The target is a helix-turn-helix domain from Pasteurellaceae.

Target sequence: MRISDRLKQILGVKGMSIKEFSELTGISYRSAMNYLNERRYPNVEGLVKIHKALGIGITWLLTGKGVMFQSTM

Starting antibody Fv, numbered sequentially along each chain: VH: EVQLQQSGAELVRPGASVKLSCTASGFTITDAAMHWVKQRPEQGLEWIGRILFANGNTRYAPKFQDKATITADTSSNTAYLQLSSLTSEDTAVYYCTRADYKNGLLLDYWGQGTTLTVSS VL: DIQMTQTTSSLSASLGDRVTISCRASQDIGIALNWYQQKPDGTVKLLIYYTSNLASGVPSRFSGSGSGTDYSLTISNLEQEDIATYFCQQNLDYPLTFGGGTKVEIK

Predicted starting complex, target first:
Amino acid sequence: MRISDRLKQILGVKGMSIKEFSELTGISYRSAMNYLNERRYPNVEGLVKIHKALGIGITWLLTGKGVMFQSTM
Amino acid sequence: EVQLQQSGAELVRPGASVKLSCTASGFTITDAAMHWVKQRPEQGLEWIGRILFANGNTRYAPKFQDKATITADTSSNTAYLQLSSLTSEDTAVYYCTRADYKNGLLLDYWGQGTTLTVSS
Amino acid sequence: DIQMTQTTSSLSASLGDRVTISCRASQDIGIALNWYQQKPDGTVKLLIYYTSNLASGVPSRFSGSGSGTDYSLTISNLEQEDIATYFCQQNLDYPLTFGGGTKVEIK
Repeated sequence: MRISDRLKQILGVKGMSIKEFSELTGISYRSAMNYLNERRYPNVEGLVKIHKALGIGITWLLTGKGVMFQSTM
Repeated sequence: EVQLQQSGAELVRPGASVKLSCTASGFTITDAAMHWVKQRPEQGLEWIGRILFANGNTRYAPKFQDKATITADTSSNTAYLQLSSLTSEDTAVYYCTRADYKNGLLLDYWGQGTTLTVSS
Repeated sequence: DIQMTQTTSSLSASLGDRVTISCRASQDIGIALNWYQQKPDGTVKLLIYYTSNLASGVPSRFSGSGSGTDYSLTISNLEQEDIATYFCQQNLDYPLTFGGGTKVEIK
């Protein structure tokens, strides 16, 4: 399962549109689309934005191991 | 194999309510959403809304917020579309269609459609 | 709301023809444009997602292109089973919206 597949899973679990994902994370919708369509992988700043906005476990996003949602507190 | 089986055709009077059903099989429904789409002759396809099976959260198109109620029963793998205060404009075929999380928010499997006729 | 427009409601073509169906969005939707096929019996299936990706099991004679507000679906070699109505749909934002459809007939 690829990083792009896990990103799609985030959208599905949260029931959010691509635009809503972009607004919540601060990632431009062009970058978000590139990640979802496997044009590019998220860089460190993108991973931090996703983690901070949605509580996503970075290890899970990158590897599929661990938990999808982590507490950010 | 993924299957979405919709309830049978309905003939109802103006002013009544109706509840249409869509029973899913062949996938883990808590990893998916169910969407509802209306099709009138010559009007094309209109998205009504969707429900997330895992938590029951709904989203509606603005024009259907006071017309439609989407619910689900995960124990029976079934989603429901309830339409209230029926008028002739509600005469249509109604489709359920799924969005599996693994495929993003893509409507990749569609039910066979349920014909609703509203007639006095 | 994002409005999707297919100005051609029907077209006729011969077997083997290249057929192009157009779709326009009311605003820039990037790659967030999908195509669906509805057969005469009412059966609907996803054909193309994110502008140009073929869905599973879709023949390679189908292709999609476009960007910004202008999109197209092409059937490179029209076959009998391609008699259907084709809808574009955006999934950039809620509410999800469809074009009005383009019916393809063989004549």

Every structure and every effect on binding described here comes from computation, and none from experiment.

## Design 1

With VH Tyr101Pro + Gly104Lys and VL Leu92His + Asp93Pro, the modelled interface deteriorates sharply, and no reliable pose emerges. In the starting template, VL Asp93 hydrogen-bonds to target Ser17 and forms a salt bridge with Lys19, while the backbone of VL Leu92 bonds to that of target Ile18 and Lys19. Proline removes the carboxylate and may distort this stretch of CDR-L3. VH Tyr101, which lies against target Gln9, Gly12 and Val13, is also replaced, so the blame cannot be assigned.

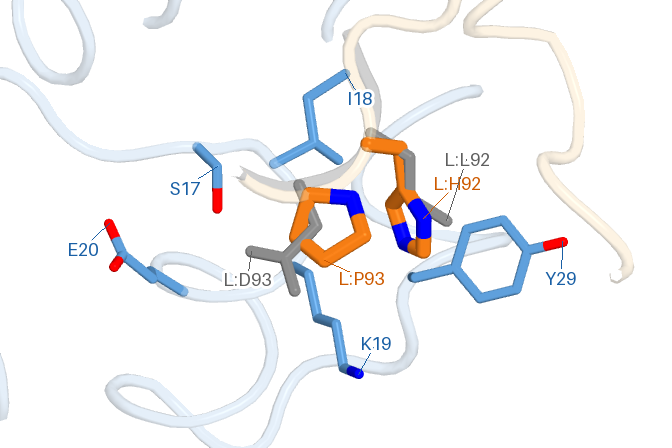
VL Leu92His + Asp93Pro laid onto the template's pose near target Ser17, Ile18 and Lys19, with old side chains gray, new ones orange and target residues blue. These views use one predicted model apiece and draw its polar contacts as dashes; only those that persist from model to model count as bonds in the text.

## Design 2

VH Leu52Tyr with VL Ile29Asp + Tyr94His ranks far worse and cannot be placed with confidence. In the template, VL Tyr94 covers target Gly15, Met16, Ser17 and Glu20 and hydrogen-bonds to the Gly15 backbone. Histidine may be too short for that job. VH Leu52 also rests on target Gly15, where tyrosine could crowd the loop, and VL Ile29 is marginal to the interface.

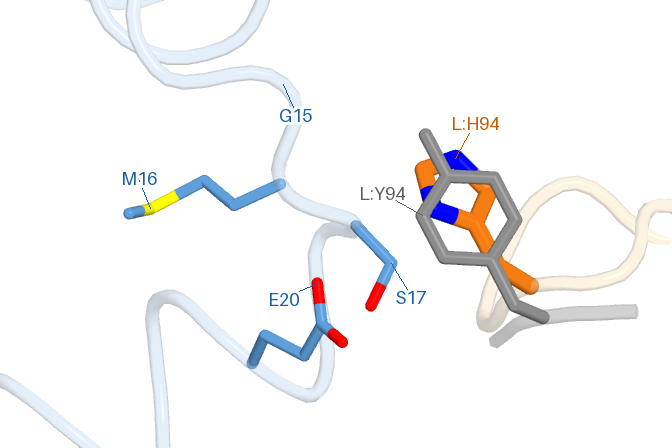
VL Tyr94His beside target Gly15, Met16, Ser17 and Glu20.

## Design 3

VL Tyr94Ser alone is computed to be strongly unfavorable, leaving no dependable pose. Serine keeps a hydroxyl but lacks the ring that spreads over the target's Gly15–Ser17 loop and carries that hydroxyl outward. Tyrosine's combination of surface and reach appears to anchor the complex.

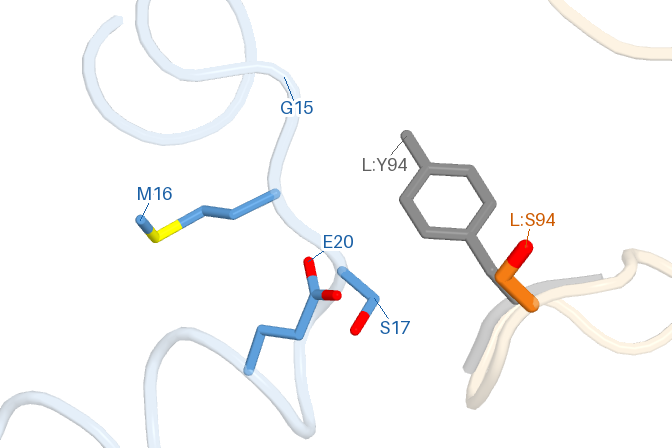
VL Tyr94Ser laid onto the template's pose at target Gly15, Met16, Ser17 and Glu20.

## Design 4

VL Ile29Val + Gly30Val + Tyr50Val + Tyr94Pro ranks much worse, again without a settled pose. Losing the VL Tyr94 ring and its hydrogen bond could be explanation enough. Valine may also disturb the backbone bond from VL Gly30 to target Tyr29, whereas VL Ile29 and Tyr50 only graze the target in the template.

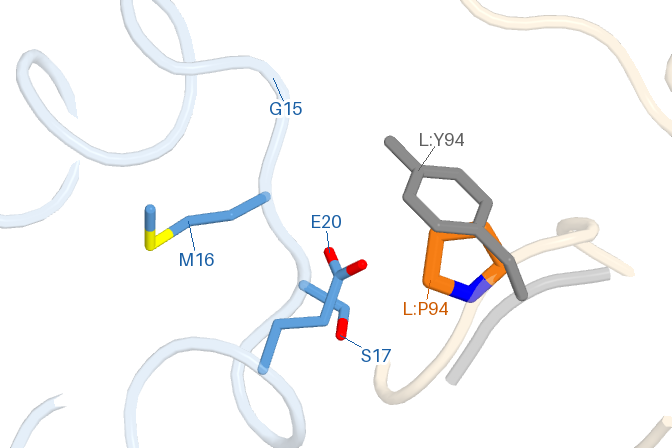
VL Tyr94Pro next to target Gly15, Met16, Ser17 and Glu20.

## Design 5

With VL Ile31Phe, the modelled interface improves, and this becomes the template. The residue's own contacts do not explain it: isoleucine sits against target Met33 and Asn37, and phenylalanine only brushes them. The gain may come from a small resettling of the complex. VL Tyr50 now meets target Met33, and backbone hydrogen bonds form from VL Asp28 to target Tyr29 and from VH Gly104 to target Lys8, although VH Tyr101 leaves target Gln9.

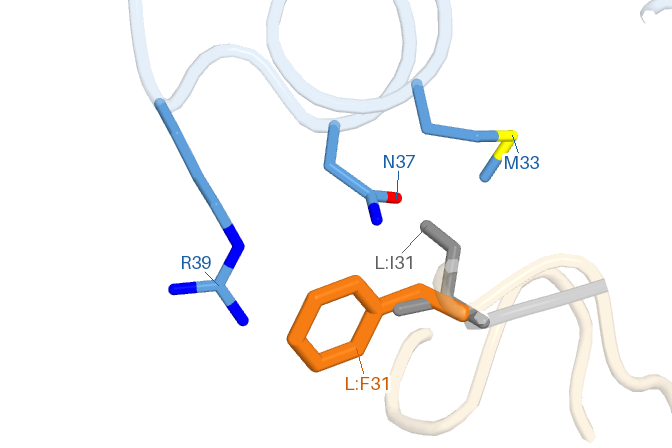
VL Ile31Phe near target Met33, Asn37 and Arg39.

## Design 6

VH Ala54Arg with VL Asp28Tyr + Leu92Phe is computed to be favorable, and all three are carried forward. VL Tyr28 gives up aspartate's salt bridge with target Arg30 and the backbone bond to Tyr29, and instead lies across Tyr29, Arg30 and Met33. VL Phe92 keeps the backbone bonds to target Ile18 and Lys19 and extends its packing to Met33.

VL Phe31 also settles against target Lys8, Met33 and Leu36, while VL Ala32 and Tyr50 lose some contact. Since VH Arg54 hardly reaches target Val13, aromatic coverage of the Tyr29–Met33 patch is the likelier explanation, though the shares cannot be separated.

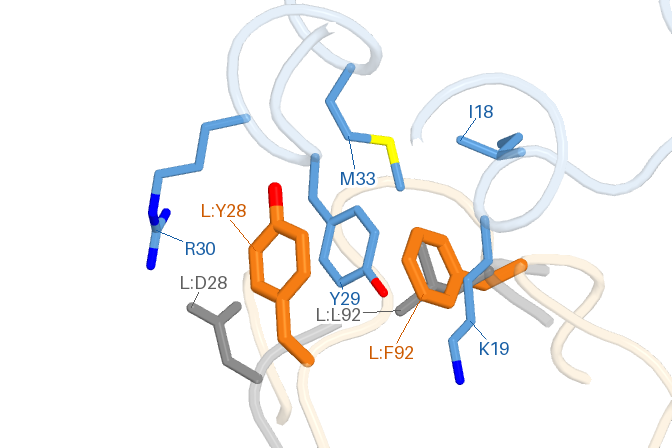
VL Leu92Phe + Asp28Tyr with target Ile18, Lys19, Tyr29, Arg30 and Met33.

## Design 7

VH Tyr101His + Lys102Arg with VL Thr51Ser leaves the ranking essentially unchanged, so the template stays. VH His101 gains a hydrogen bond to the backbone of target Gly12 and keeps Val13, but loses Gln9, perhaps an even trade. VH Arg102 is as peripheral as the lysine, and VL residue 51 makes no lasting contact in either form. VL Phe31 shifts from target Lys8 and Leu36 toward Arg39.

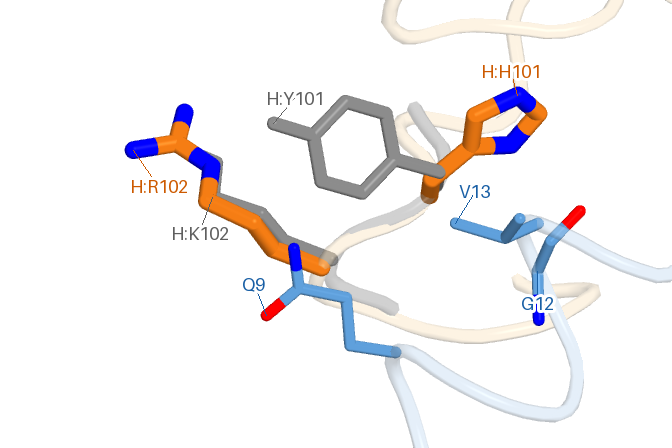
VH Tyr101His + Lys102Arg beside target Gln9, Gly12 and Val13.

## Design 8

Under VH Leu52Tyr + Arg59Asn and VL Phe92Leu, the modelled interface deteriorates severely, with no trustworthy pose. Neutral asparagine cannot reproduce the salt bridge from VH Arg59 to target Glu20, and leucine withdraws the ring that reaches target Met33. VL Leu92 was compatible with a pose in the starting design, so suspicion falls more on the VH pair, including the bulkier residue over target Gly15.

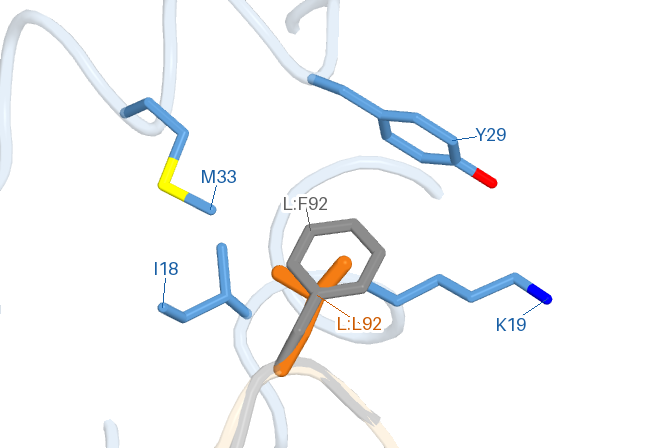
VL Phe92Leu laid onto the template's pose near target Ile18, Lys19, Tyr29 and Met33.

## Design 9

VH Arg59Lys + Tyr101Ile with VL Phe31Ile ranks worse than the template. VH Lys59 preserves the salt bridge with target Glu20, but the other two mutations shrink the contact area. VH Ile101 holds target Gly12 and Val13 without Gln9, and VL Ile31 holds target Leu36 and Asn37 without Lys8 or Met33. That agrees with the earlier preference for phenylalanine at VL 31.

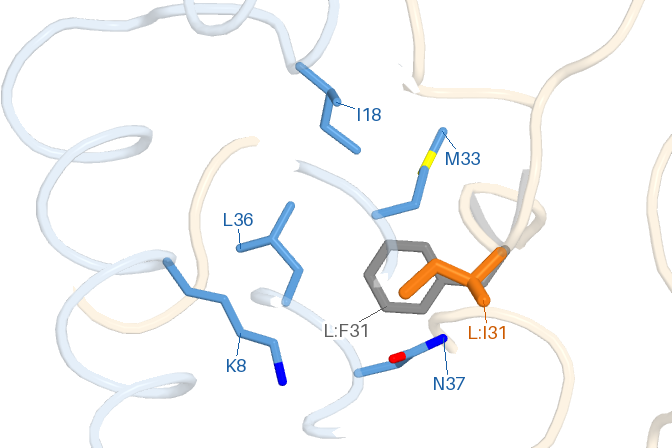
VL Phe31Ile among target Lys8, Met33, Leu36 and Asn37.

## Design 10

VH Tyr101His + Lys102Arg + Asn103Arg with VL Asn91Glu ranks better and becomes the template. VH His101 again bonds to the target Gly12 backbone, and this time VH Arg102 lies against target Gln9. VL Ala32 and Tyr50 regain target Met33, and VL Phe31 trades target Lys8 for Arg39, while VH Leu105 leaves target Gly15 and Met16.

The first two mutations brought no net gain in design 7, which points toward VH Arg103, VL Glu91 or the combination. These residues only skim target Lys8 and Ile18, respectively, so any benefit is probably indirect, perhaps through loop positioning.

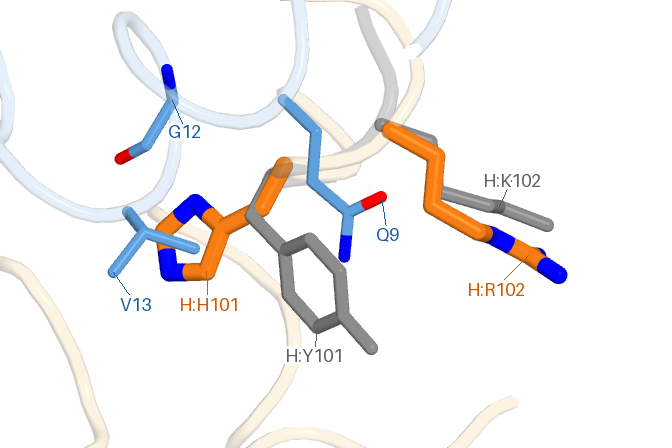
VH Tyr101His + Lys102Arg against target Gln9, Gly12 and Val13.

## Design 11

VL Tyr50Phe is computed to be about neutral and is not kept. The ring still contacts target Met33, Leu36 and Asn37, and exchanges Lys8 for Ile18. The hydroxyl therefore seems dispensable at this CDR-L2 position, whose role is packing.

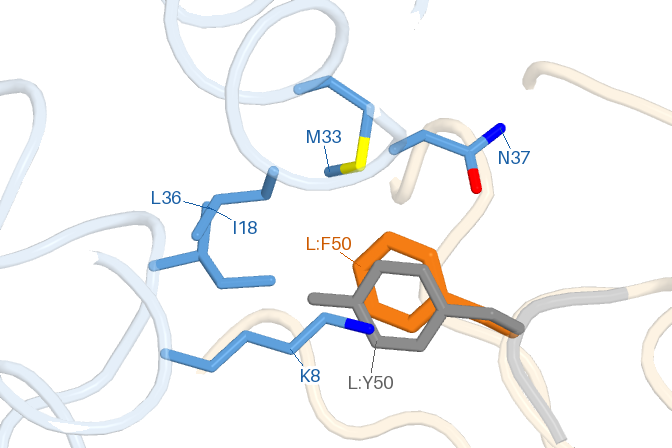
VL Tyr50Phe with target Lys8, Ile18, Met33, Leu36 and Asn37.

## Design 12

VH Leu52Gln with VL Phe31Glu + Phe92Met is computed to be unfavorable. New polar contacts do form: VH Gln52 bonds to the backbone of target Gly12 and Val13, and VL Glu31 makes a salt bridge with target Arg39. However, VH His101 loses its own bond to target Gly12, VL residue 31 abandons target Met33 and Asn37, and VL Met92 lets go of target Tyr29 and Met33. VL Tyr50 loosens as well. Exposed polar pairs, which compete with water, probably cannot repay so much lost packing.

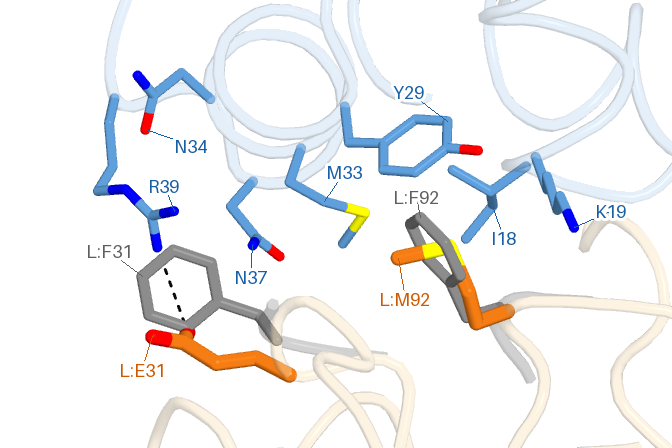
VL Phe92Met + Phe31Glu near target Ile18, Lys19, Tyr29, Met33, Asn37 and Arg39.

## Design 13

VH Arg59Lys with VL Ile29Lys + Tyr50Phe + Tyr94Thr ranks far worse, and no convincing pose is found. VL Phe50 was harmless alone, and VH Lys59 has already been seen to pair with target Glu20. The main suspect is threonine at VL 94, which, like serine, has a hydroxyl but no ring to cover the target's Gly15 loop. A charge at VL 29 could also unsettle CDR-L1.

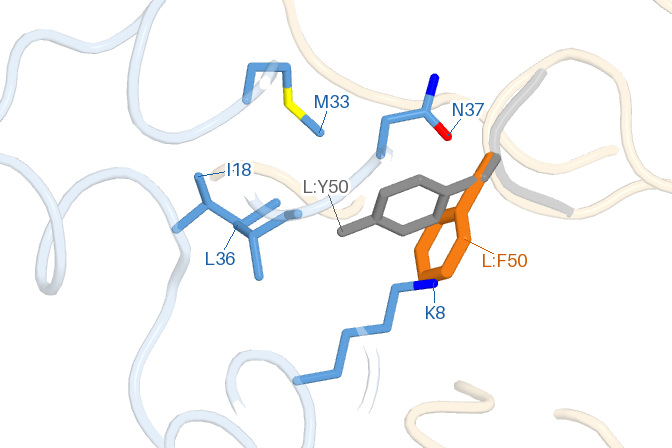
VL Tyr50Phe laid onto the template's pose near target Lys8, Met33, Leu36 and Asn37.

## Design 14

When VL Tyr28Asp restores the starting residue, the modelled interface deteriorates. Tyrosine lies against target Tyr29 and Arg30, whereas aspartate makes only glancing contact with Arg30 and does not recover its former salt bridge. VL Ala32 and Tyr50 also slip off target Met33. This single mutation shows that the template favors the ring over a complementary charge, presumably because aromatic and arginine side chains both offer flat surfaces to pack against.

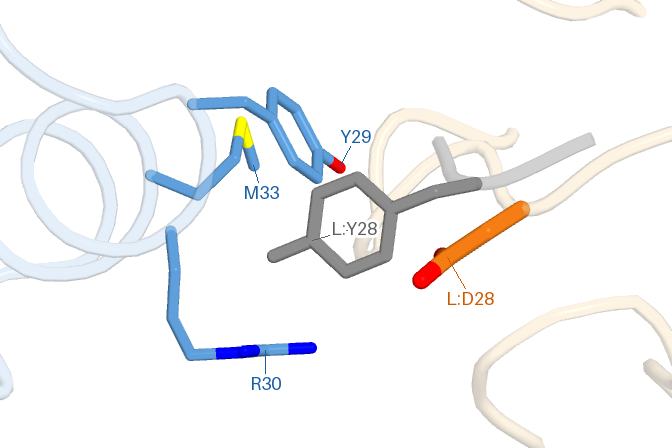
VL Tyr28Asp beside target Tyr29, Arg30 and Met33.

## Design 15

VL Ala32Leu + Phe92Met + Asp93Arg is computed to be highly unfavorable, and the pose becomes uncertain. Arginine puts a positive charge where VL Asp93 pairs with target Lys19 and bonds to Ser17, a likely cost even with target Glu20 nearby. Leucine may also be too large where VL Ala32 meets target Met33. VL Met92 still allowed a pose in design 12, so it is less likely to be the sole cause.

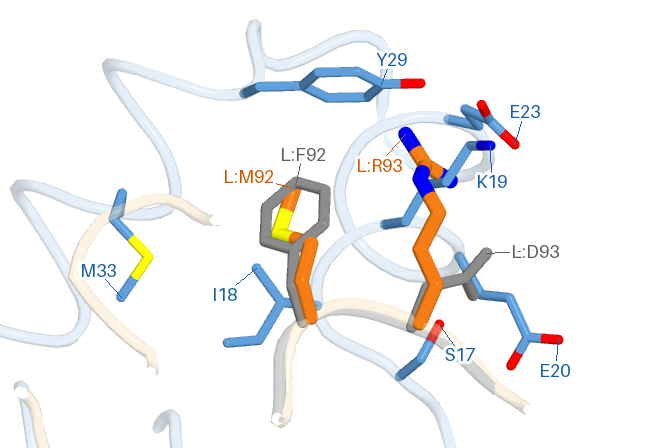
VL Phe92Met + Asp93Arg laid onto the template's pose near target Ser17, Lys19, Glu20, Tyr29 and Met33.

## Design 16

VL Tyr50Pro ranks worse. Where tyrosine spans target Lys8, Met33, Leu36 and Asn37, proline scarcely reaches Asn37. Its neighbors suffer too, with VL Phe31 losing target Met33 and Asn37 and VL Ala32 losing target Met33. Given that phenylalanine is tolerated, the ring at VL 50 seems to support this whole cluster, although proline may also alter the backbone.

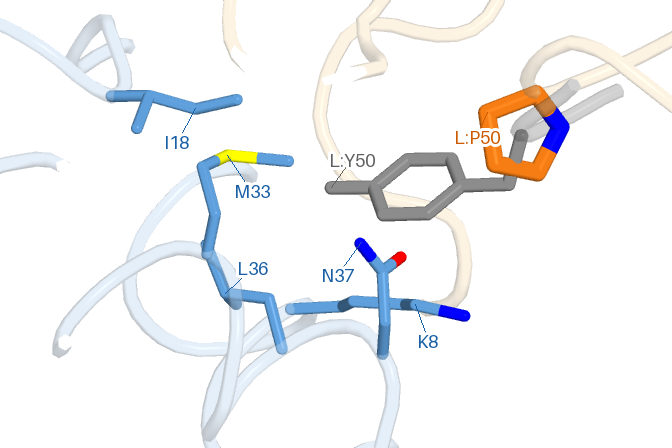
VL Tyr50Pro near target Lys8, Met33, Leu36 and Asn37.

## Design 17

With VH His101Ile + Arg102Lys and VL Phe31Ile + Phe92Leu, the modelled interface deteriorates greatly, though a pose survives. VH Ile101 cannot make histidine's hydrogen bond to target Gly12, and VH Lys102 loosens from target Gln9. VL Ile31 loses target Arg39, and VL Leu92, Ala32 and Tyr50 all lose target Met33. New backbone bonds from VL Ile29 and Gly30 to target Tyr29 evidently do not offset these scattered losses.

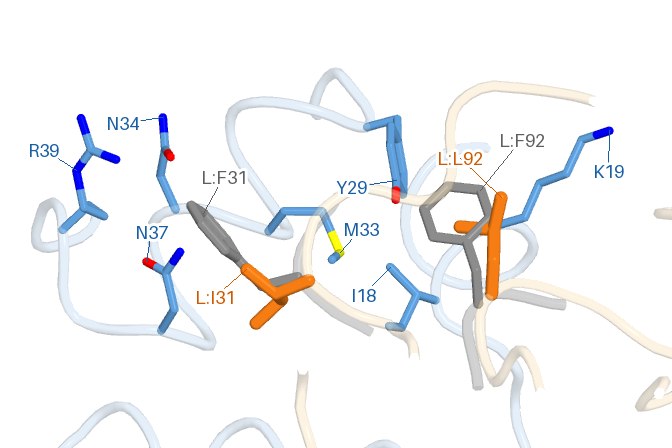
VL Phe92Leu + Phe31Ile with target Ile18, Lys19, Tyr29, Met33, Asn37 and Arg39.

## What the predictions favor

Design 10 is the best overall, ranking far better than the start with a confidently modelled interface. It carries VH Ala54Arg + Tyr101His + Lys102Arg + Asn103Arg and VL Asp28Tyr + Ile31Phe + Asn91Glu + Leu92Phe.

Final sequence: VH: EVQLQQSGAELVRPGASVKLSCTASGFTITDAAMHWVKQRPEQGLEWIGRILFRNGNTRYAPKFQDKATITADTSSNTAYLQLSSLTSEDTAVYYCTRADHRRGLLLDYWGQGTTLTVSS VL: DIQMTQTTSSLSASLGDRVTISCRASQYIGFALNWYQQKPDGTVKLLIYYTSNLASGVPSRFSGSGSGTDYSLTISNLEQEDIATYFCQQEFDYPLTFGGGTKVEIK

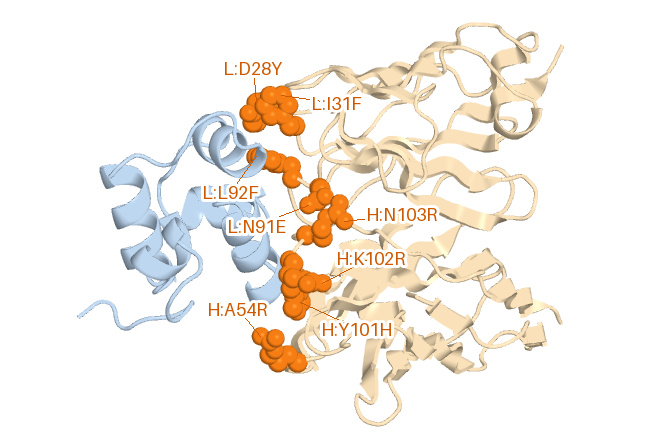
The final complex, with the target pale blue, the binder pale orange and side chains that differ from the start as orange spheres.

At the target's Gly15–Glu20 segment, the predictions favor keeping the original contacts. VL 94 needs tyrosine, since every design that replaces it loses its pose. VL Asp93 suits target Ser17 and Lys19, and the backbone of VL 92 pairs with target Ile18 and Lys19. VH Arg50 and Leu52 meet target Gly15, and a positive VH 59 complements target Glu20, though these positions and VL 93 are never tested singly.

Around target Tyr29, Arg30, Met33 and Asn37, the predictions favor aromatic rings: tyrosine at VL 28, phenylalanine at VL 31 and 92, and either at VL 50, with the small VL Ala32 retained. Along target Gln9–Val13, VH His101 and Arg102 fit, but they rank better only in company with other mutations.

The changes to avoid are trimming those rings to smaller side chains, exchanging their packing for exposed salt bridges, and putting proline or a reversed charge into the CDR-L3 anchor.